# Substitutions in an antibody Fv against HPr

The target is the phosphocarrier protein HPr from Bacillota.

Target sequence: MTQRTVTIKTSLDARQAAYFVQTASKFNSEIQVSVEDKKINAKSIMGTIALNMKEGQTATIFADGADEALAVEELAAVLC

Starting Fv, numbered sequentially along each chain: VH: EVQLVESGGGLVQPGGSLRLSCAASGFSVSNYQMHWVRQAPGKGLEWVAEFDPNDGKTYYADSVKGRFTISADTSKNTAYLQMNSLRAEDTAVYYCARDNLGYGGLGILIGFDYWGQGTLVTVSS VL: DIQMTQSPSSLSASVGDRVTITCRASQSVKTVLAWYQQKPGKAPKLLIYSASTLQSGVPSRFSGSRSGTDFTLTISSLQPEDFATYYCQQYLFVPLTFGQGTKVEIK

A model of the two together, with the target as the first chain:
């Protein structure tokens, strides 16, 4: 399991959230994102929208699988 | 079967108003972003407005901001475009389209997968 | 705002030709780019989304590719029904923006 913490650069609207989910879905790893004690499946559009990610918040990306390192790198790049 | 049917176009004088309707069937407007796209005669496509059903937020092209209002009525399964202070350059065929966010699926960005056939708005003295 | 610049504005081709249309974004739109086909008097039809994924029911002679901010639509062997106007669209950022169109005509 690999994790990375980032500061969100730009608040995510529904379209940006959908792009994040689409990116996460490319990977075989199980992926979760945590913001302010809420933790959701990064491959869930409903869960990702519910996080309500805002500029300046801290997000932690968790990935567990064969492609976990690439997954956290790419998803961190979407958020920052 | 997904369908979008626009109505409400017509001839109007500059400064006038029109309300366009986009009746949806085969899906619920509460589950998809709805858009208006226009095309002036002999010209290209111009995105006009977006309605997000999740939070009710709306977004507009600069050319129409402050004059046009997009809305949706879930009980009638219909999106609307209220057009005020119309100008000659607003003359176009107006299409509605849905943006597939995949609320019943994987959340895949597909762009505008279904379009209506359009309704003509002519703004002329 | 992100400007989408298509090239060429028009082209003439014969049935069977390979046709290439390009679209350049003024800044990165990642892979969030669509191609539409429009025939006179008809609504646009989605051909390709996510830069390179064919929409259901679209013939395999259509393909899309991306290099950075440059996107390409290719028709490997032009058919009579492919004479139309083609538009690219970025749909990642509001305002959503289209290219100005490329008209493909009979030579």
């Amino acid at each position: 399991m690999t994790q990375r913490t980032v500061t969100i650069k730009t608040s995510l609207d529904a379209r940006q959230a959908a792009y994040f989910v689409q990116t996460a879905s490319k990977f075989n790893s199980e992926i979760q994102v945590s913001v302010e004690d809420k933790k959701i499946n990064a491959k869930s559009i409903m869960g990702t929208i519910a996080l309500n990610m805002k500029e300046g918040q801290t997000a932690t990306i968790f990935a567990d699988g064969a492609d976990e390192a690439l997954a956290v790198e790419e998803l961190a790049a979407v958020l920052c | 079967e997904v369908q979008l049917v626009e109505s409400g176009g017509g001839l109007v004088q500059p400064g006038g108003s029109l309300r366009l309707s986009c009746a949806a069937s085969g899906f619920s407007v509460s589950n998809y972003q709805m858009h208006w796209v226009r095309q002036a005669p002999g010209k290209g496509l111009e995105w006009v407005a977006e309605f997000d059903p999740n939070d009710g937020k709306t977004y507009y092209a600069d050319s129409v901001k402050g004059r046009f209002t997009i809305s949706a009525d879930t009980s009638k399964n219909t999106a609307y475009l209220q057009m005020n202070s119309l100008r000659a350059e607003d003359t176009a065929v107006y299409y509605c389209a849905r943006d597939n966010l995949g609320y019943g699926g994987l959340g895949i960005l597909i762009g505008f997968d279904y379009w209506g056939q359009g309704t003509l708005v002519t703004v002329s003295s | 705002d992100i400007q989408m610049t298509q090239s060429p504005s028009s082209l003439s081709a014969s049935v069977g030709d390979r046709v290439t249309i390009t679209c350049r974004a003024s800044q990165s739109v990642k892979t969030v780019l669509a191609w539409y086909q429009q025939k006179p008097g008809k609504a646009p039809k989605l051909l390709i989304y996510s830069a390179s994924t064919l929409q259901s029911g679209v013939p395999s002679r259509f393909s899309g590719s991306r290099s950075g901010t440059d996107f390409t639509l290719t028709i490997s062997s032009l058919q009579p029904e492919d004479f139309a106007t083609y538009y690219c669209q970025q749909y990642l950022f509001v305002p959503l923006t289209f290219g100005q169109g490329t008209k493909v005509e009979i030579k």

All structures and binding outcomes here are computed predictions, not laboratory measurements.

## 1. VH Asp99 to Gly, VH Gly102 to Trp

In CDR-H3, Asp99 forms a salt bridge with HPr Arg15, and Gly102 grazes HPr Ile45. When they become Gly and Trp, what follows for predicted binding is severe impairment. The model cannot place this variant reliably. Lost charge pairing or crowding by tryptophan could be responsible. The starting design remains the baseline.

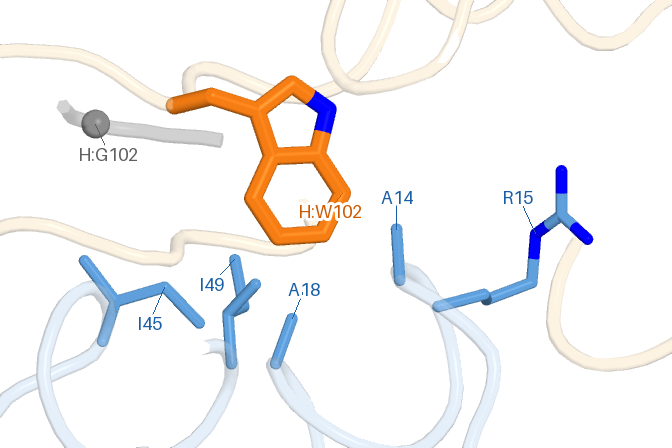
VH Gly102 to Trp near HPr Ala14, Arg15 and Ile45, with the old side chain gray, the new one orange and target residues blue. Only one of the repeated predictions is pictured each time, with dashes for its possible hydrogen bonds; the text follows the consensus of the predictions, so the two can differ.

## 2. VH Leu109 to Thr, VL Leu92 to Asn

Consider replacing two leucines with Thr and Asn. VH Leu109 lies against HPr Ala18 and Tyr19, its backbone hydrogen-bonding to Gln22. VL Leu92 also touches Tyr19, and its backbone bonds to HPr Gln16.

The pair badly hurts predicted binding and is dropped. No dependable arrangement emerges, perhaps because smaller, polar side chains cover the tyrosine ring poorly.

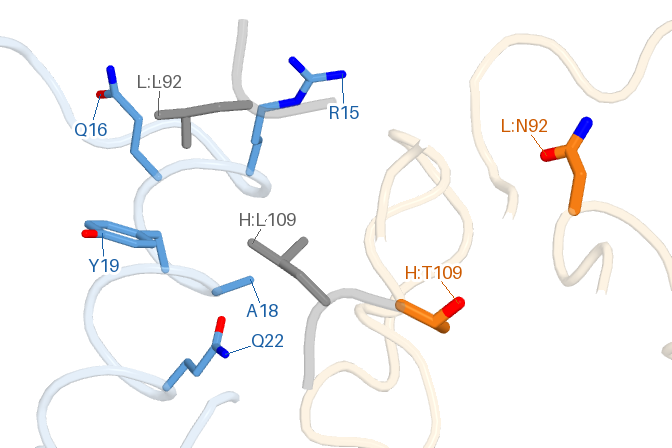
VH Leu109 to Thr and VL Leu92 to Asn, with HPr Gln16, Ala18, Tyr19 and Gln22.

## 3. VH Glu50 to Asp

Glu50, in CDR-H2, forms a salt bridge with HPr Arg15. After shortening to Asp, the Fv is predicted to hold on more tightly, and this becomes the baseline. The bridge survives, and VH Leu101 now rests against Arg15. The shorter acid may let the arginine settle differently.

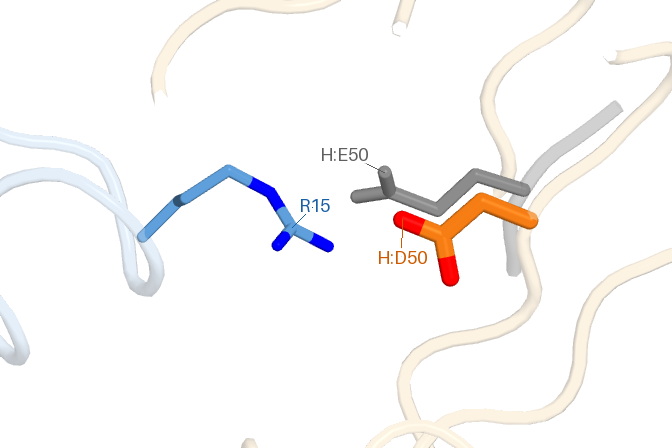
VH Glu50 to Asp, with HPr Arg15.

## 4. VH Leu106 to Gln, VH Leu109 to Thr

Leu106 only brushes HPr Ile45, whereas Leu109 lies along Arg15, Ala18, Tyr19 and Gln22. Swapped into the baseline, Gln and Thr sharply impair predicted binding, leaving the complex uncertain. Thr109 is common to this variant and variant 2, which casts suspicion on it, though neither isolates it.

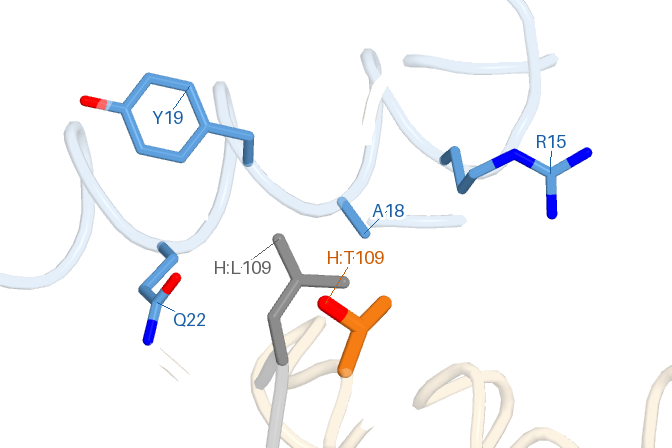
VH Leu109 to Thr, with HPr Arg15, Ala18, Tyr19 and Gln22.

## 5. VH Leu101 to Ile, VL Phe93 to His

Leu101 touches HPr Ala14 and Arg15, and Phe93, in CDR-L3, leans on HPr Gln16. With Ile and His in their places, predicted binding improves, and both are carried forward.

Ile101 keeps the Ala14 contact, His93 hydrogen-bonds to Gln16, and VH Tyr103 gains packing against HPr Ile45. Histidine plausibly suits a polar amide better than phenylalanine does, but either substitution could explain the gain.

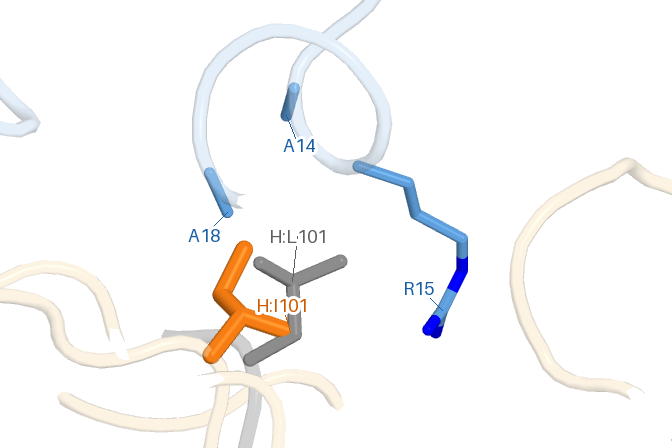
VH Leu101 to Ile, with HPr Ala14, Arg15 and Ala18.

## 6. VH Ile101 to Leu, VH Ile110 to Ser

Here Ile101, which sits against HPr Ala14, returns to Leu, while Ile110, with no lasting target contact, becomes Ser. This hurts predicted binding, so the baseline stands. Leu101 shifts to HPr Arg15, Ser110 stays uninvolved, and VH Tyr103 loses HPr Ile45. Either substitution might reshape CDR-H3.

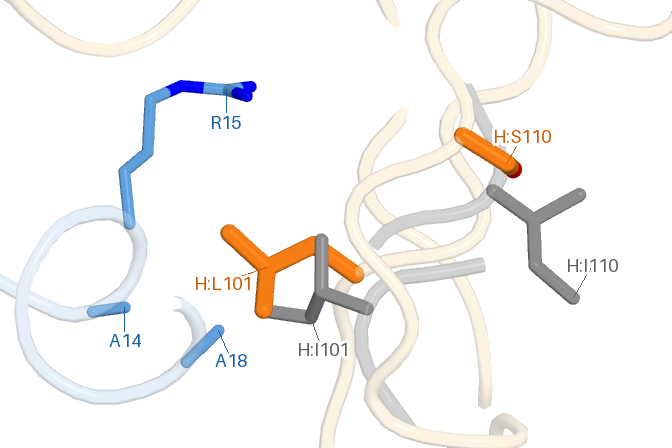
VH Ile101 to Leu and VH Ile110 to Ser, with HPr Ala14, Arg15 and Ala18.

## 7. VH Asp99 to Ser

Asp99 pairs with HPr Arg15. After a switch to Ser, the Fv is expected to hold on far more loosely than the baseline, and the model finds no convincing placement. Serine is polar but uncharged, so the negative charge probably matters, consistent with Gly99 in variant 1.

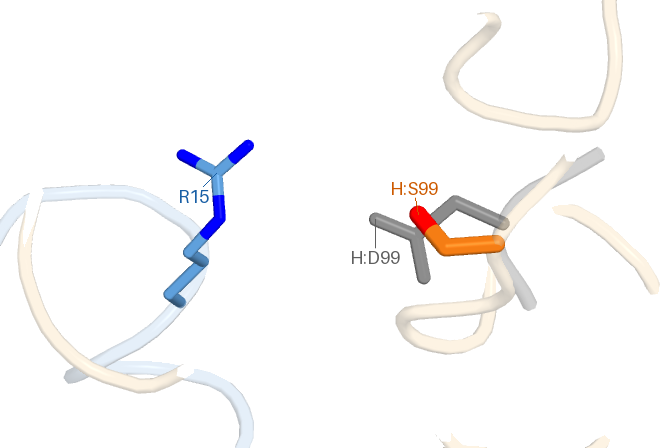
VH Asp99 to Ser, with HPr Arg15.

## 8. VH Gln33 to Glu, VH Ile108 to Gly

Gln33, in CDR-H1, hydrogen-bonds to HPr Arg15, and Ile108 skims HPr Gln22. Introducing Glu and Gly leaves predicted binding about the same, and neither is kept.

Glu33 forms a salt bridge with Arg15. Gly108 still skims Gln22, which trades its hydrogen bond to the VH Leu109 backbone for one to VL Ser50. Another acid may add little, or the glycine may offset it.

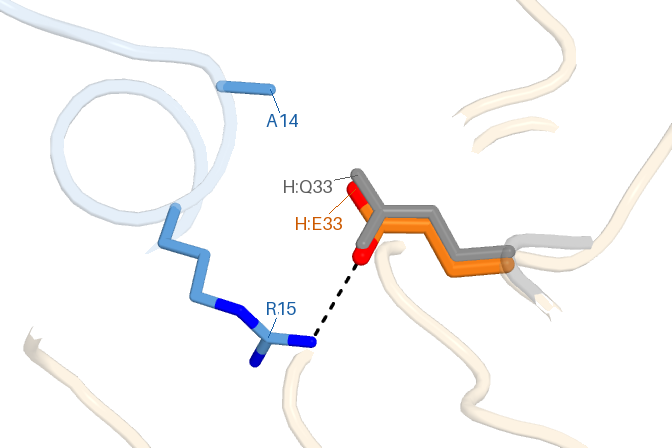
VH Gln33 to Glu, with HPr Ala14 and Arg15.

## 9. VH Asp50 to Glu, VL Lys30 to Arg

Asp50 bridges to HPr Arg15, and Lys30, in CDR-L1, lies on HPr Tyr19. Changing them to Glu and Arg enhances predicted binding, giving a new baseline.

Glu50 keeps the bridge. Arg30 keeps Tyr19 and also hydrogen-bonds to the backbone of HPr Ala77 and Val78. VH Ile108 gains packing on HPr Val21 and Gln22, while VH Leu109 trades its Gln22 hydrogen bond for packing. Since Asp50 was preferred in variant 3, arginine's longer reach is the likelier cause, though it is not isolated.

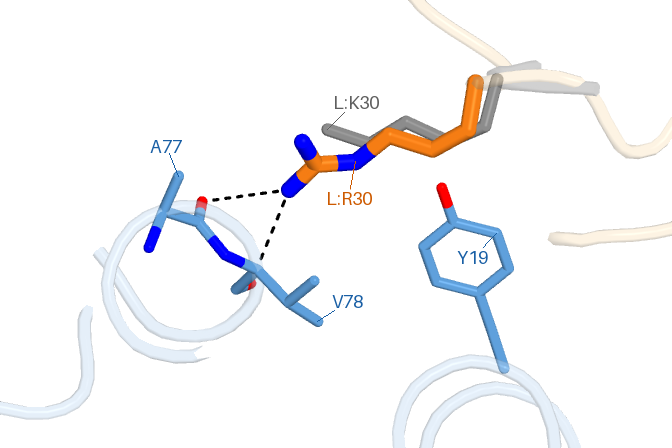
VL Lys30 to Arg, with HPr Tyr19, Ala77 and Val78.

## 10. VH Ile101 to Leu

Now take Ile101, still against HPr Ala14, to Leu on its own. This greatly hurts predicted binding, so isoleucine stays.

Leu101 touches HPr Ala14 and Ala18, and VH Leu109 regains its Gln22 bond. However, VH His35 loses a hydrogen bond to HPr Arg15, and VH Ile108 leaves Val21 and Gln22. Isoleucine branches closer to the backbone, which may hold the loop in a better shape.

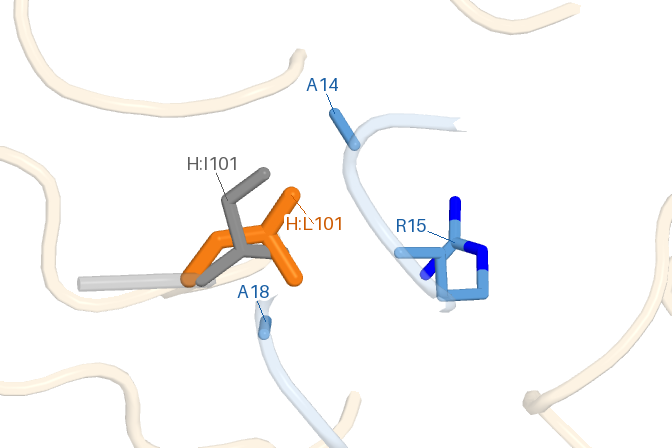
VH Ile101 to Leu, with HPr Ala14, Arg15 and Ala18.

## 11. VL Tyr91 to Gln

Tyr91, in CDR-L3, hydrogen-bonds to HPr Arg15 through its backbone. With Gln here, the predicted grip is much looser than the baseline's.

The backbone bond persists, but VH Ile101 moves from HPr Ala14 to Arg15, VH His35 loses Arg15, and VH Ile108 loses HPr Gln22. The ring probably supports the surrounding loops.

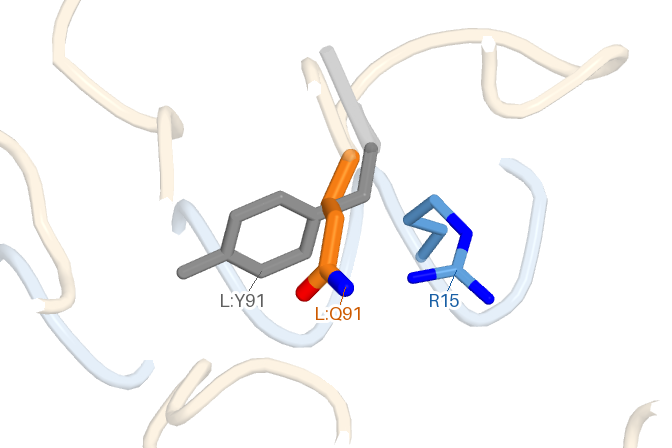
VL Tyr91 to Gln, with HPr Arg15.

## 12. VL Arg30 to Tyr

Arg30 spans HPr Tyr19 and the backbone of Ala77 and Val78. Swapping in Tyr strongly impairs predicted binding, and the baseline keeps arginine. Tyr30 still covers Tyr19 but makes no bonds to that backbone, suggesting that packing alone cannot replace the guanidinium group.

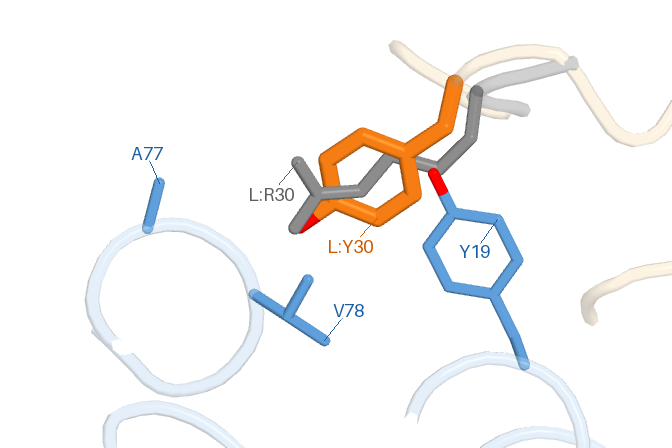
VL Arg30 to Tyr, with HPr Tyr19, Ala77 and Val78.

## 13. VH Asn54 to Met, VH Ile101 to Gln

Asn54, in CDR-H2, touches HPr Met46, and Ile101 touches HPr Ala14. Replacing them with Met and Gln brings a large predicted impairment, and both are discarded.

Met54 keeps Met46, while Gln101 lies along HPr Arg15 and bonds to its backbone. Despite some gains elsewhere, VH Gln33 and His35 lose their Arg15 bonds, and VH Tyr103 loses HPr Ile45. Glutamine may disturb the arginine's surroundings, though Met54 could contribute.

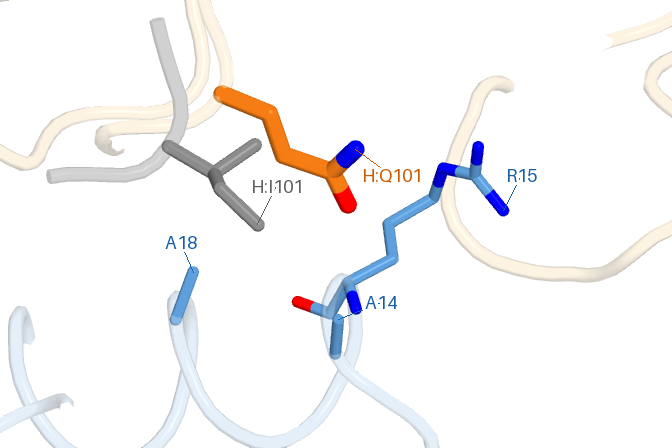
VH Ile101 to Gln, with HPr Ala14, Arg15 and Ala18.

## 14. VL Arg30 to Tyr, VL Thr31 to Ile

Consider Tyr again in place of Arg30, now with Ile replacing Thr31, which only grazes HPr Tyr19. The pair hurts predicted binding and is not kept.

Tyr30 again packs against Tyr19 without bonding to HPr Ala77 or Val78, and Ile31 brushes Tyr19 and Gln22. The loss is milder than with Tyr30 alone, which these faint contacts hardly explain.

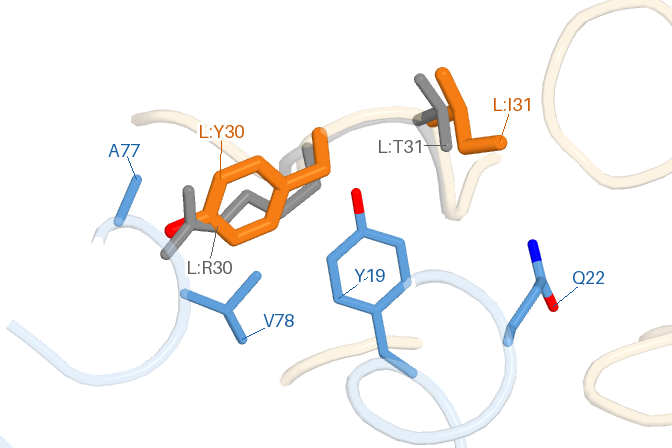
VL Arg30 to Tyr and VL Thr31 to Ile, with HPr Tyr19, Gln22, Ala77 and Val78.

## 15. VH His35 to Gln, VH Tyr103 to Val

His35, in CDR-H1, hydrogen-bonds to HPr Arg15, and Tyr103 covers HPr Ile45, Met46 and Ile49. After they become Gln and Val, the Fv is predicted to hold on far more loosely than the baseline.

Gln35 scarcely reaches Arg15, and Val103 retains only Met46. VH Ile101 and Leu109 gain contacts, but VH Ile108 leaves HPr Val21 and Gln22. Valine seems too small for this hydrophobic patch, although the two effects cannot be separated.

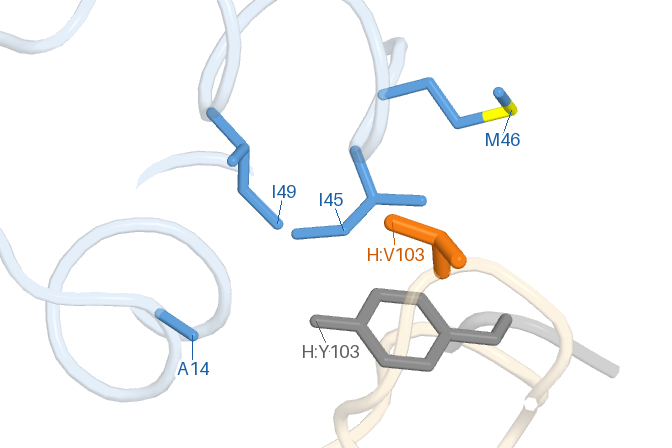
VH Tyr103 to Val, with HPr Ile45, Met46 and Ile49.

## 16. VH Asp99 to Glu

Asp99 still forms its salt bridge with HPr Arg15. Swapped into the baseline, Glu boosts predicted binding and is kept.

The bridge remains, VH Ile101 gains packing on Arg15, and VH Ile108 reaches HPr Ile45. VH His35 loses its Arg15 bond, so that bond appears dispensable. Unlike Gly or Ser, glutamate preserves the charge, and its length may position the arginine better.

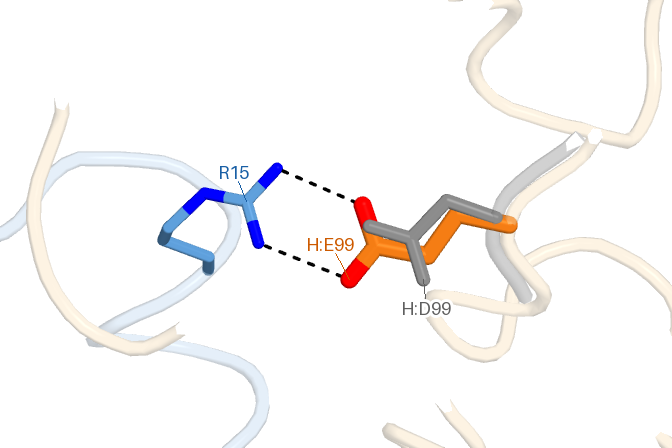
VH Asp99 to Glu, with HPr Arg15.

## What HPr wants from a binder

Variant 16 is the best overall, with a confidently modelled interface and far better predicted binding than the start. It carries VH Glu99, VH Ile101, VL Arg30 and VL His93, with VH position 50 back at Glu.

Final sequence: VH: EVQLVESGGGLVQPGGSLRLSCAASGFSVSNYQMHWVRQAPGKGLEWVAEFDPNDGKTYYADSVKGRFTISADTSKNTAYLQMNSLRAEDTAVYYCARENIGYGGLGILIGFDYWGQGTLVTVSS VL: DIQMTQSPSSLSASVGDRVTITCRASQSVRTVLAWYQQKPGKAPKLLIYSASTLQSGVPSRFSGSRSGTDFTLTISSLQPEDFATYYCQQYLHVPLTFGQGTKVEIK

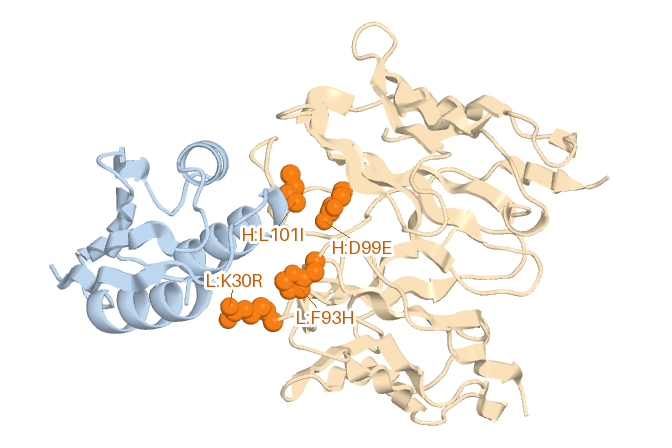
The final complex, with HPr pale blue, the Fv pale orange and side chains that differ from the start as orange spheres.

The predictions favor surrounding HPr Arg15 with acids: Glu over Asp at VH 99, and either at VH 50. VH Gln33 and the VL Tyr91 backbone add hydrogen bonds.

Along the target's helices they favor hydrophobic side chains: VH Ile101 at Ala14, VH Ile108 at Val21 and Ile45, VH Leu109 at Ala18 and Tyr19, and a large ring such as VH Tyr103 over Met46 and Ile49. They also favor hydrogen-bond donors, with VL Arg30 reaching past Tyr19 to the Val78 backbone and, less certainly, VL His93 meeting Gln16.

The clearest things to avoid, by these predictions, are an uncharged VH 99, Leu at VH 101, Tyr at VL 30 and Gln at VL 91. Smaller side chains at VH 103 and 109 also look risky, though they were tried only alongside other substitutions.